# Side-chain swaps in a nanobody against a ribosomal subunit interface protein

The target was a ribosomal subunit interface protein from a Candidatus Parcubacteria bacterium.

Target sequence: MKIKFEKKYLNINPEQFMQREAGYAHIHSHHTNKYSFVRRMTRDHYPRFHVYVKSNDEMIEIDLHLDQKQTSYEGNHAHNAEYEGEQVEQEVARLKGLLNEIYKRQK

Starting nanobody, numbered sequentially along the chain: EVQLVESGGGLVQTGGSLRLSCTASGSISSFFLMGWYRQVPGTQYELVAGITSSGRTTYEDSVKGRFTISRDNAKNTLYLQMNSLKPEDTGMYYCAGDMEDYVKFSWGQGTQVTVSS

In silico complex, binder last:
Amino acid sequence: MKIKFEKKYLNINPEQFMQREAGYAHIHSHHTNKYSFVRRMTRDHYPRFHVYVKSNDEMIEIDLHLDQKQTSYEGNHAHNAEYEGEQVEQEVARLKGLLNEIYKRQK
Amino acid sequence: EVQLVESGGGLVQTGGSLRLSCTASGSISSFFLMGWYRQVPGTQYELVAGITSSGRTTYEDSVKGRFTISRDNAKNTLYLQMNSLKPEDTGMYYCAGDMEDYVKFSWGQGTQVTVSS
């Protein structure tokens, strides 16, 4: 699921938000050569929430999915990921709640 | 722009009940998340209860089993039933929501809830 907003509307650093407010750890993906954020649901490495942040001069996009387990093959990550469902929807609601609290403080 | 107006706050004794209402000037079906936020003066805003467009609910741990959120899309109204009220539930209660496609938060002006011992 995706969370999109204009930078002029909500003035945040998305990396600091994910780490300091949302409790995500910053990681580097060897398969995509991209930085992302993860939050474990248990002491095990999986299942975990996984976030990619995209931004340009105007917009921020937080793209969330649930990793059920580590992939066996390079470049085949989407087959083990859940992009919709109860757990993803609840985590999006949690993140939007945190963003709304920050928004109100800035007003 | 959708305007949100809260009502139903007031003074109530410990163990009492209140029902908060939030009426929207437009359709609430365009909101992904609607919820009730509270603030005790000098604290941050706290999401107390939320409901998604699919009807999934979430509650802060301290209110689980006591509070019930619901929405009536036909009446453009969000409700919070508050039972077994405690003094620590005292605060200003805000209705808020965000749009499904883009984050755009709408907030009401708040309704005061005061729980006396």

Every structure and binding outcome described here came from computation, with no experimental measurement.

## 1. T52W + S54T + R56Y + A96V

T52W + S54T + R56Y + A96V was likely a setback. In the starting binder's CDR2, T52 and S54 hydrogen-bonded to target E89, and R56 formed salt bridges with target E86 and E89; CDR3 residue A96 only grazed target N100. The variant could not be docked reliably, and no single swap could be blamed.

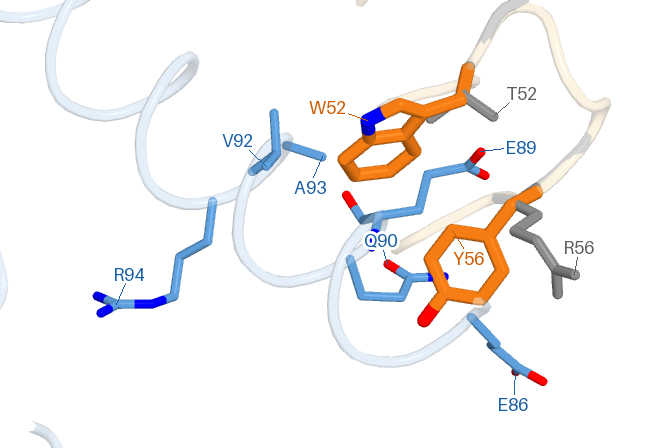
R56Y and T52W on the earlier pose near target E86, E89 and Q90, with old side chains gray, new ones orange and target residues blue. In every panel, a dashed line is a polar contact in that particular model; some don't hold up in repeat predictions, and the text doesn't count them.

## 2. F32W + K104R

The predicted effect of F32W + K104R on binding was unfavorable. F32, in CDR1, had rested against target M1, E89, V92 and K96, and the binder's K104, in CDR3, against target Y9. Both swaps preserved side-chain character, yet no dependable complex emerged.

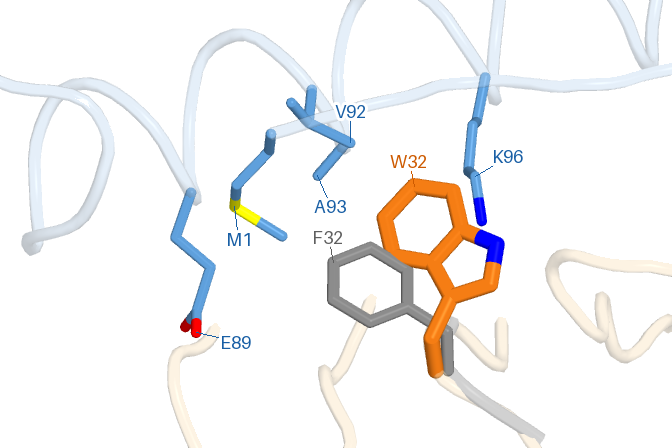
F32W on the earlier pose, with target M1, E89, V92, A93 and K96.

## 3. K104R

K104R alone made for a worse predicted binder. Arginine kept the positive charge of the lysine that had lain against target Y9, but the binding mode became uncertain. The contacts did not explain why.

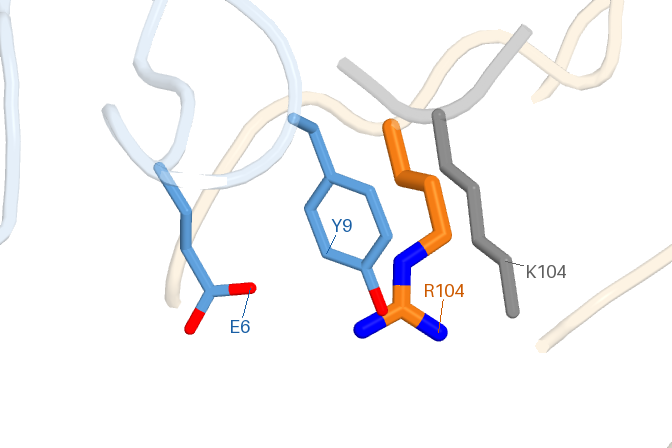
K104R beside target E6 and Y9.

## 4. A96N + F105S

When A96N + F105S was introduced, the modelled complex was weaker and its geometry unresolved. In CDR3, F105 had nestled among target Y9, L99, N100 and Y103, its backbone hydrogen-bonding to Y9. Serine would leave that largely hydrophobic patch uncovered, although A96N may also have contributed.

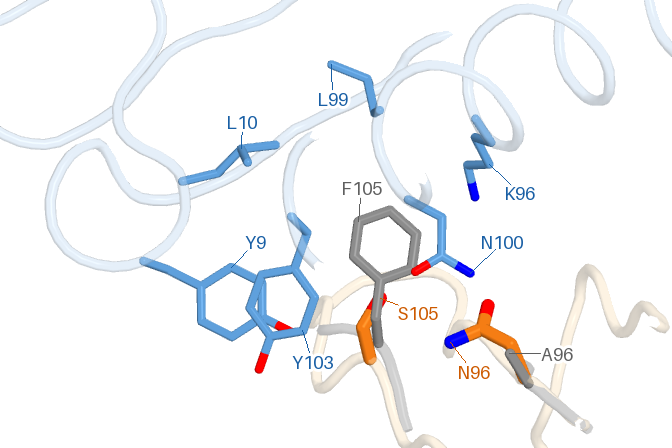
F105S and A96N on the earlier pose, near target Y9, L99, N100 and Y103.

## 5. S54N + R56N + D98G + F105L

For S54N + R56N + D98G + F105L, the forecast was worse binding. The swaps altered two partners of target E89, removed the carboxylate of CDR3 residue D98 that paired with target K96, and replaced the F105 ring. Without a credible docked structure, their effects could not be separated.

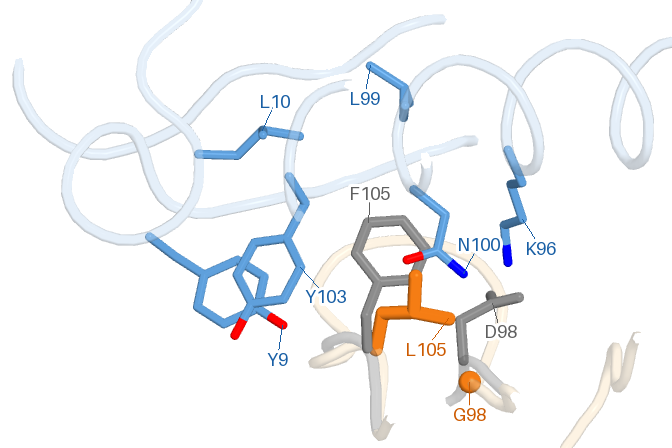
F105L and D98G on the earlier pose, near target Y9, K96, L99 and Y103.

## 6. Y102F

Y102F was probably a step backward. This CDR3 tyrosine had packed against target K4 and M59, and removing its hydroxyl left the binder without a reliable placement. The hydroxyl had no identified hydrogen bond to the target, so the cause remained unclear.

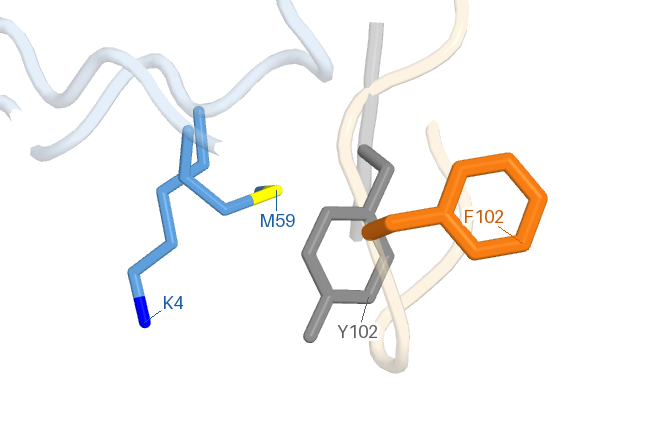
Y102F beside target K4 and M59.

## 7. F32P + L33F + E100W + F105N

F32P + L33F + E100W + F105N had an adverse effect on predicted binding and gave no trustworthy pose. In CDR1, L33 had touched target A93, while E100 in CDR3 had only brushed target K96. Losing the broadly packed rings of F32 and F105 together was a plausible cause.

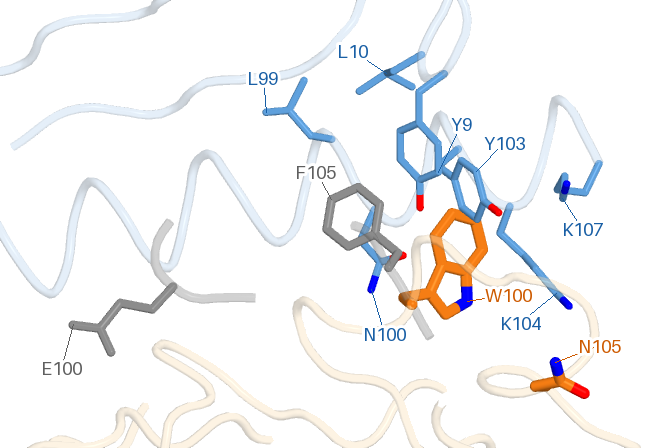
F105N and E100W on the earlier pose, near target Y9, L99, N100 and Y103.

## 8. F32Q

Against the target, F32Q was expected to make a poorer binder. No convincing complex formed. A flexible, polar glutamine was presumably a poor substitute for a ring covering target M1, V92 and the aliphatic stems of E89 and K96.

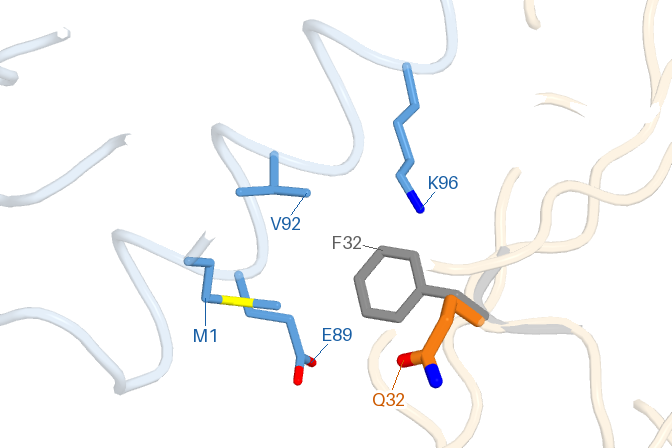
F32Q on the earlier pose, with target M1, E89, V92 and K96.

## 9. R56I + V103N

With R56I + V103N, the predicted complex was far tighter, and this became the best design so far. I56 gave up arginine's salt bridges but packed along target E86, E89 and Q90, perhaps suiting the carbon stems of these helical residues. In CDR3, V103 had shared a backbone hydrogen bond with target K4 and packed on K4 and F5, whereas N103 merely skimmed E6 and Y9. The gain thus came despite lost polar contacts.

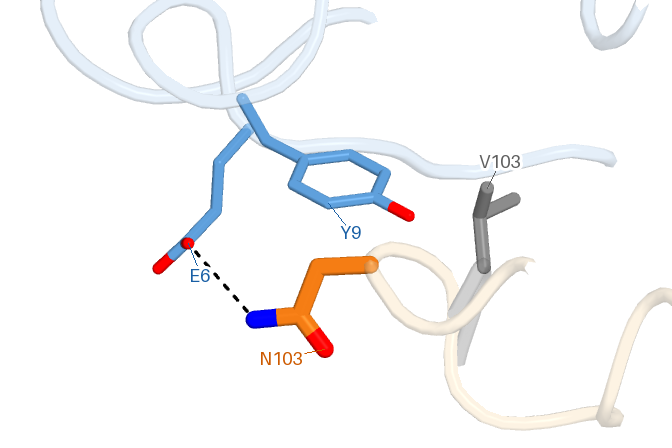
V103N near target E6 and Y9, with the old binder laid onto the new pose.

## 10. I56R

In short, I56R meant much worse predicted binding. Restoring arginine while retaining N103 left no well-defined pose. With N103 present, compact isoleucine therefore appeared to suit target E86, E89 and Q90 better than a long, flexible cation, despite the attraction of opposite charges.

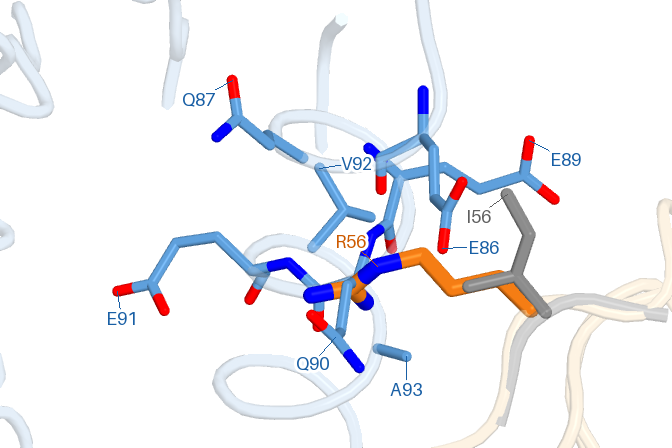
I56R on the earlier pose, near target E86, E89 and Q90.

## 11. Y102F

Y102F, now tried on the R56I + V103N design, was likely a wash and was not retained. Y102 had here packed against target E6, while F102 made only glancing contact with K4, F5 and E6. The hydroxyl seemed dispensable in this background, unlike in the starting one.

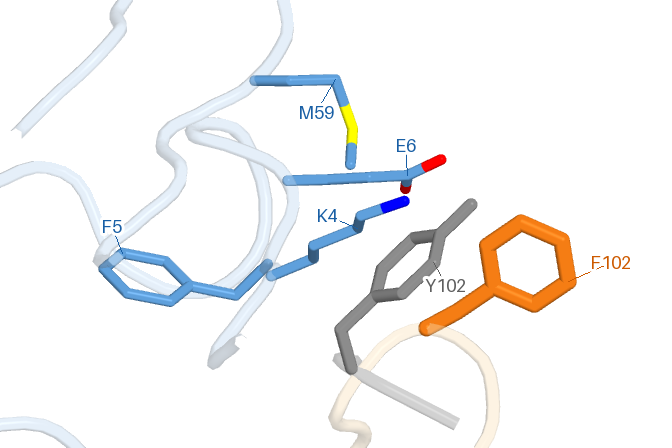
Y102F with target K4, F5, E6 and M59.

## 12. D98A + F105N

The computed effect of D98A + F105N on binding was negative. The binder adopted a different pose, with A98 against target G23 and the salt bridge to target K96 gone. N105 found no stable partner, whereas F105 had packed on target N100 and Y103. Either loss could have released the original arrangement.

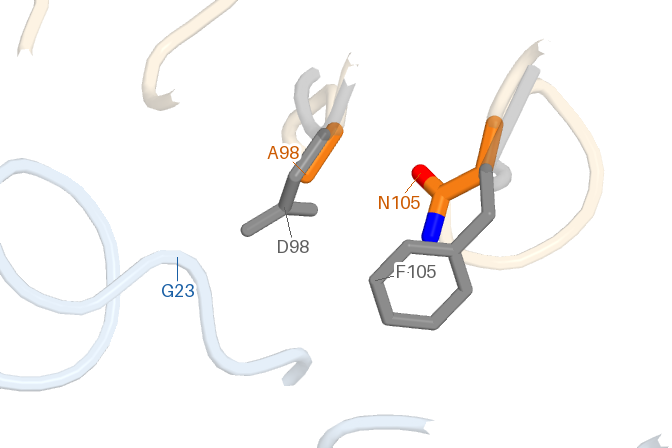
F105N and D98A with target G23, the old binder laid onto the new pose.

## 13. S54N + D98N

S54N + D98N made for a far worse predicted binder, with no reliable placement. Asparagine resembles aspartate in shape but cannot form a salt bridge with target K96. That suggested the charge mattered, although S54N also replaced a hydroxyl bonded to target E89.

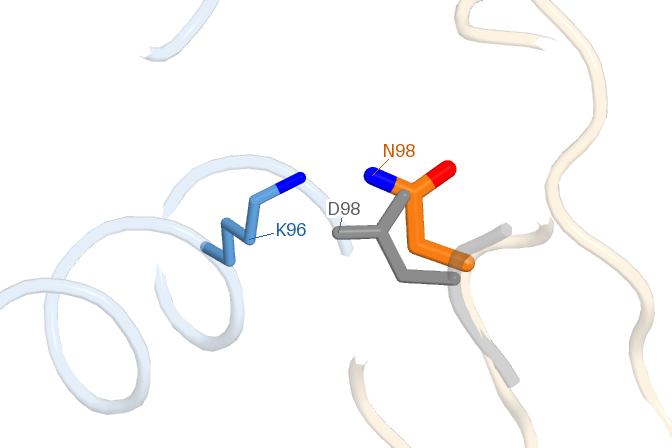
D98N on the earlier pose, beside target K96.

## 14. D98K + Y102R

Once D98K + Y102R was introduced, the modelled complex was much weaker and could not be resolved. K98 would face target K96 with a like charge, making repulsion a reasonable explanation. Arginine also replaced the ring that had lain against target E6, and its share was unknown.

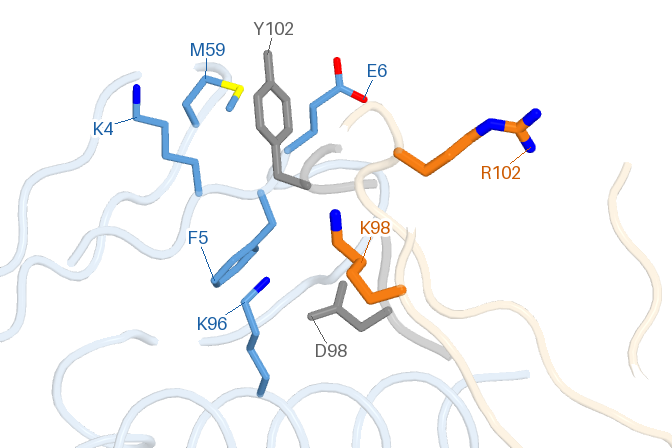
Y102R and D98K on the earlier pose, near target K4, E6 and K96.

## 15. F32W

For F32W alone, the outlook was better binding, and the swap joined the best design so far. W32 kept phenylalanine's contacts with target M1, E89, V92 and K96 and added A93. The larger indole probably covered this surface more fully, which suggested that K104R had driven the setback in variant 2.

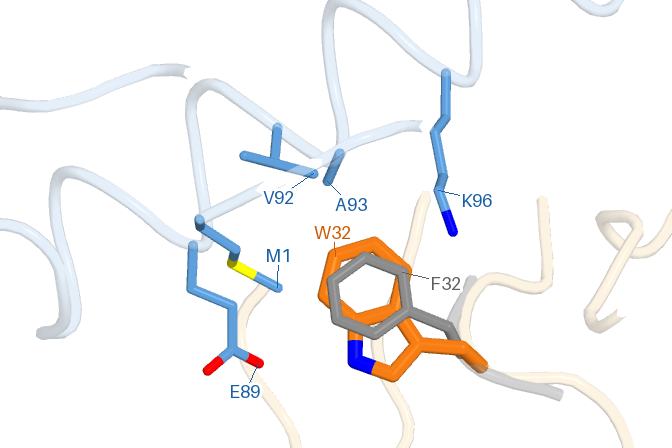
F32W with target M1, E89, V92, A93 and K96.

## 16. S53R + I56P + N103V + K104R

S53R + I56P + N103V + K104R was likely an improvement, and all four swaps were carried forward. Neither serine nor arginine at CDR2 position 53 engaged the target steadily. P56 packed on target E86 and E89 but no longer Q90, and W32 lost its contact with target A93.

The restored V103 regained the backbone hydrogen bond to target K4 and packing on F5. R104 stayed against target Y9, lost the backbone hydrogen bond that K104 had made there, and formed a salt bridge with E6. This firmer hold on the target's N-terminal strand may have explained the gain, but no swap was isolated, and K104R had been unfavorable in the starting background.

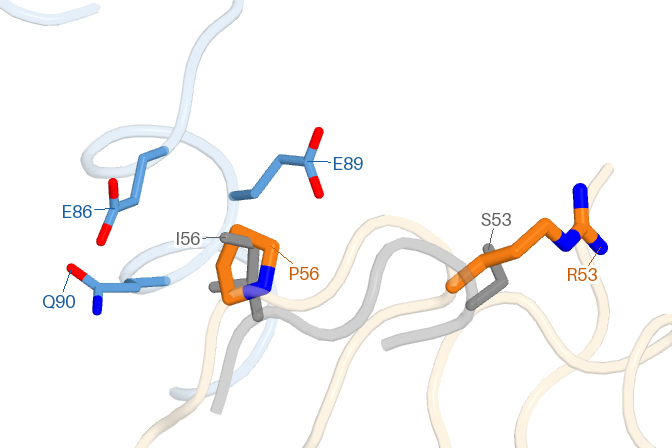
I56P and S53R near target E86, E89 and Q90.

## 17. T58I + A96S + R104F + F105N

T58I + A96S + R104F + F105N had an unfavorable effect on predicted binding. In CDR2, I58 extended threonine's contact with target A93 to Q90 and R94, while S96 lost alanine's faint contact with target N100. F104 forfeited the salt bridge to target E6, and N105 only grazed target N100 and Y103, without F105's bond to Y9.

Elsewhere, D98 lost its packing on target K96, and framework residue W107 its hydrogen bond to target N100. New contacts from W32, Y102 and V103 apparently did not compensate.

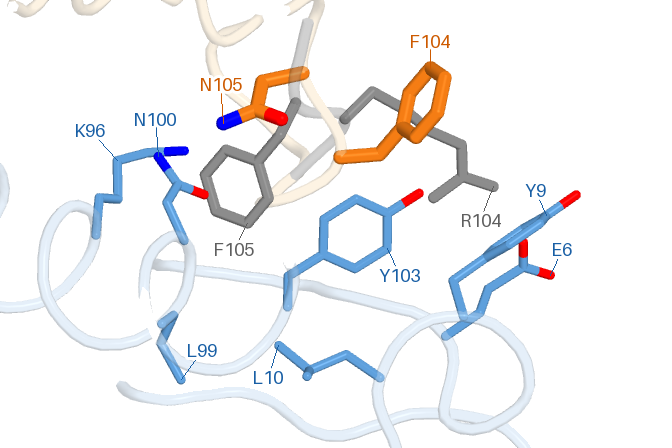
F105N and R104F near target E6, Y9, L99, N100 and Y103.

## The resulting design

Variant 16 was the best overall, differing from the start by F32W + S53R + R56P + K104R. Its predicted binding was far better than the starting nanobody's, although the modelled interface was only moderately confident.

Final sequence: EVQLVESGGGLVQTGGSLRLSCTASGSISSFWLMGWYRQVPGTQYELVAGITRSGPTTYEDSVKGRFTISRDNAKNTLYLQMNSLKPEDTGMYYCAGDMEDYVRFSWGQGTQVTVSS

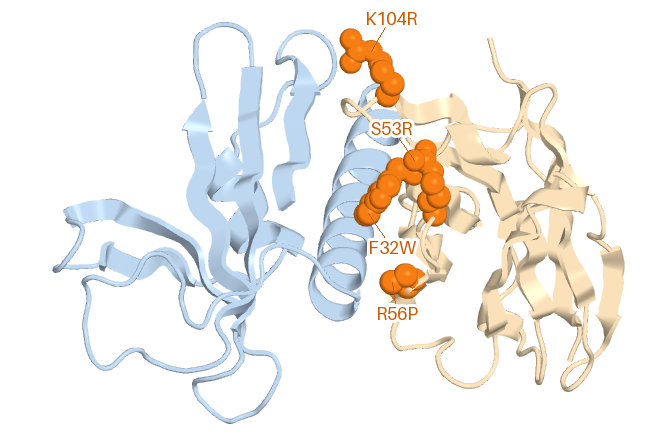
The whole final complex, with the target pale blue, the binder pale orange and side chains that differ from the start as orange spheres.

The predictions favored a binder spanning the target's E86 to R105 helix and its N-terminal strand. Along the helix, they favored a large aromatic at binder position 32 over target M1 and V92, and a compact nonpolar residue at 56. The best design also kept the T52 and S54 hydroxyls for target E89, an acid at 98 for target K96, and phenylalanine at 105 against target L99 and Y103. Framework residues Y37 and W107, never varied, hydrogen-bonded to target N100.

At the strand, V103 paired its backbone with target K4 and R104 reached target E6, though that arginine was favored only in combination. The predictions argued against glutamine at 32 and against arginine at 56 alongside N103. Every variant that replaced S54, D98 or F105 also fared worse, always with other swaps present, so the predictions favored leaving these three in place.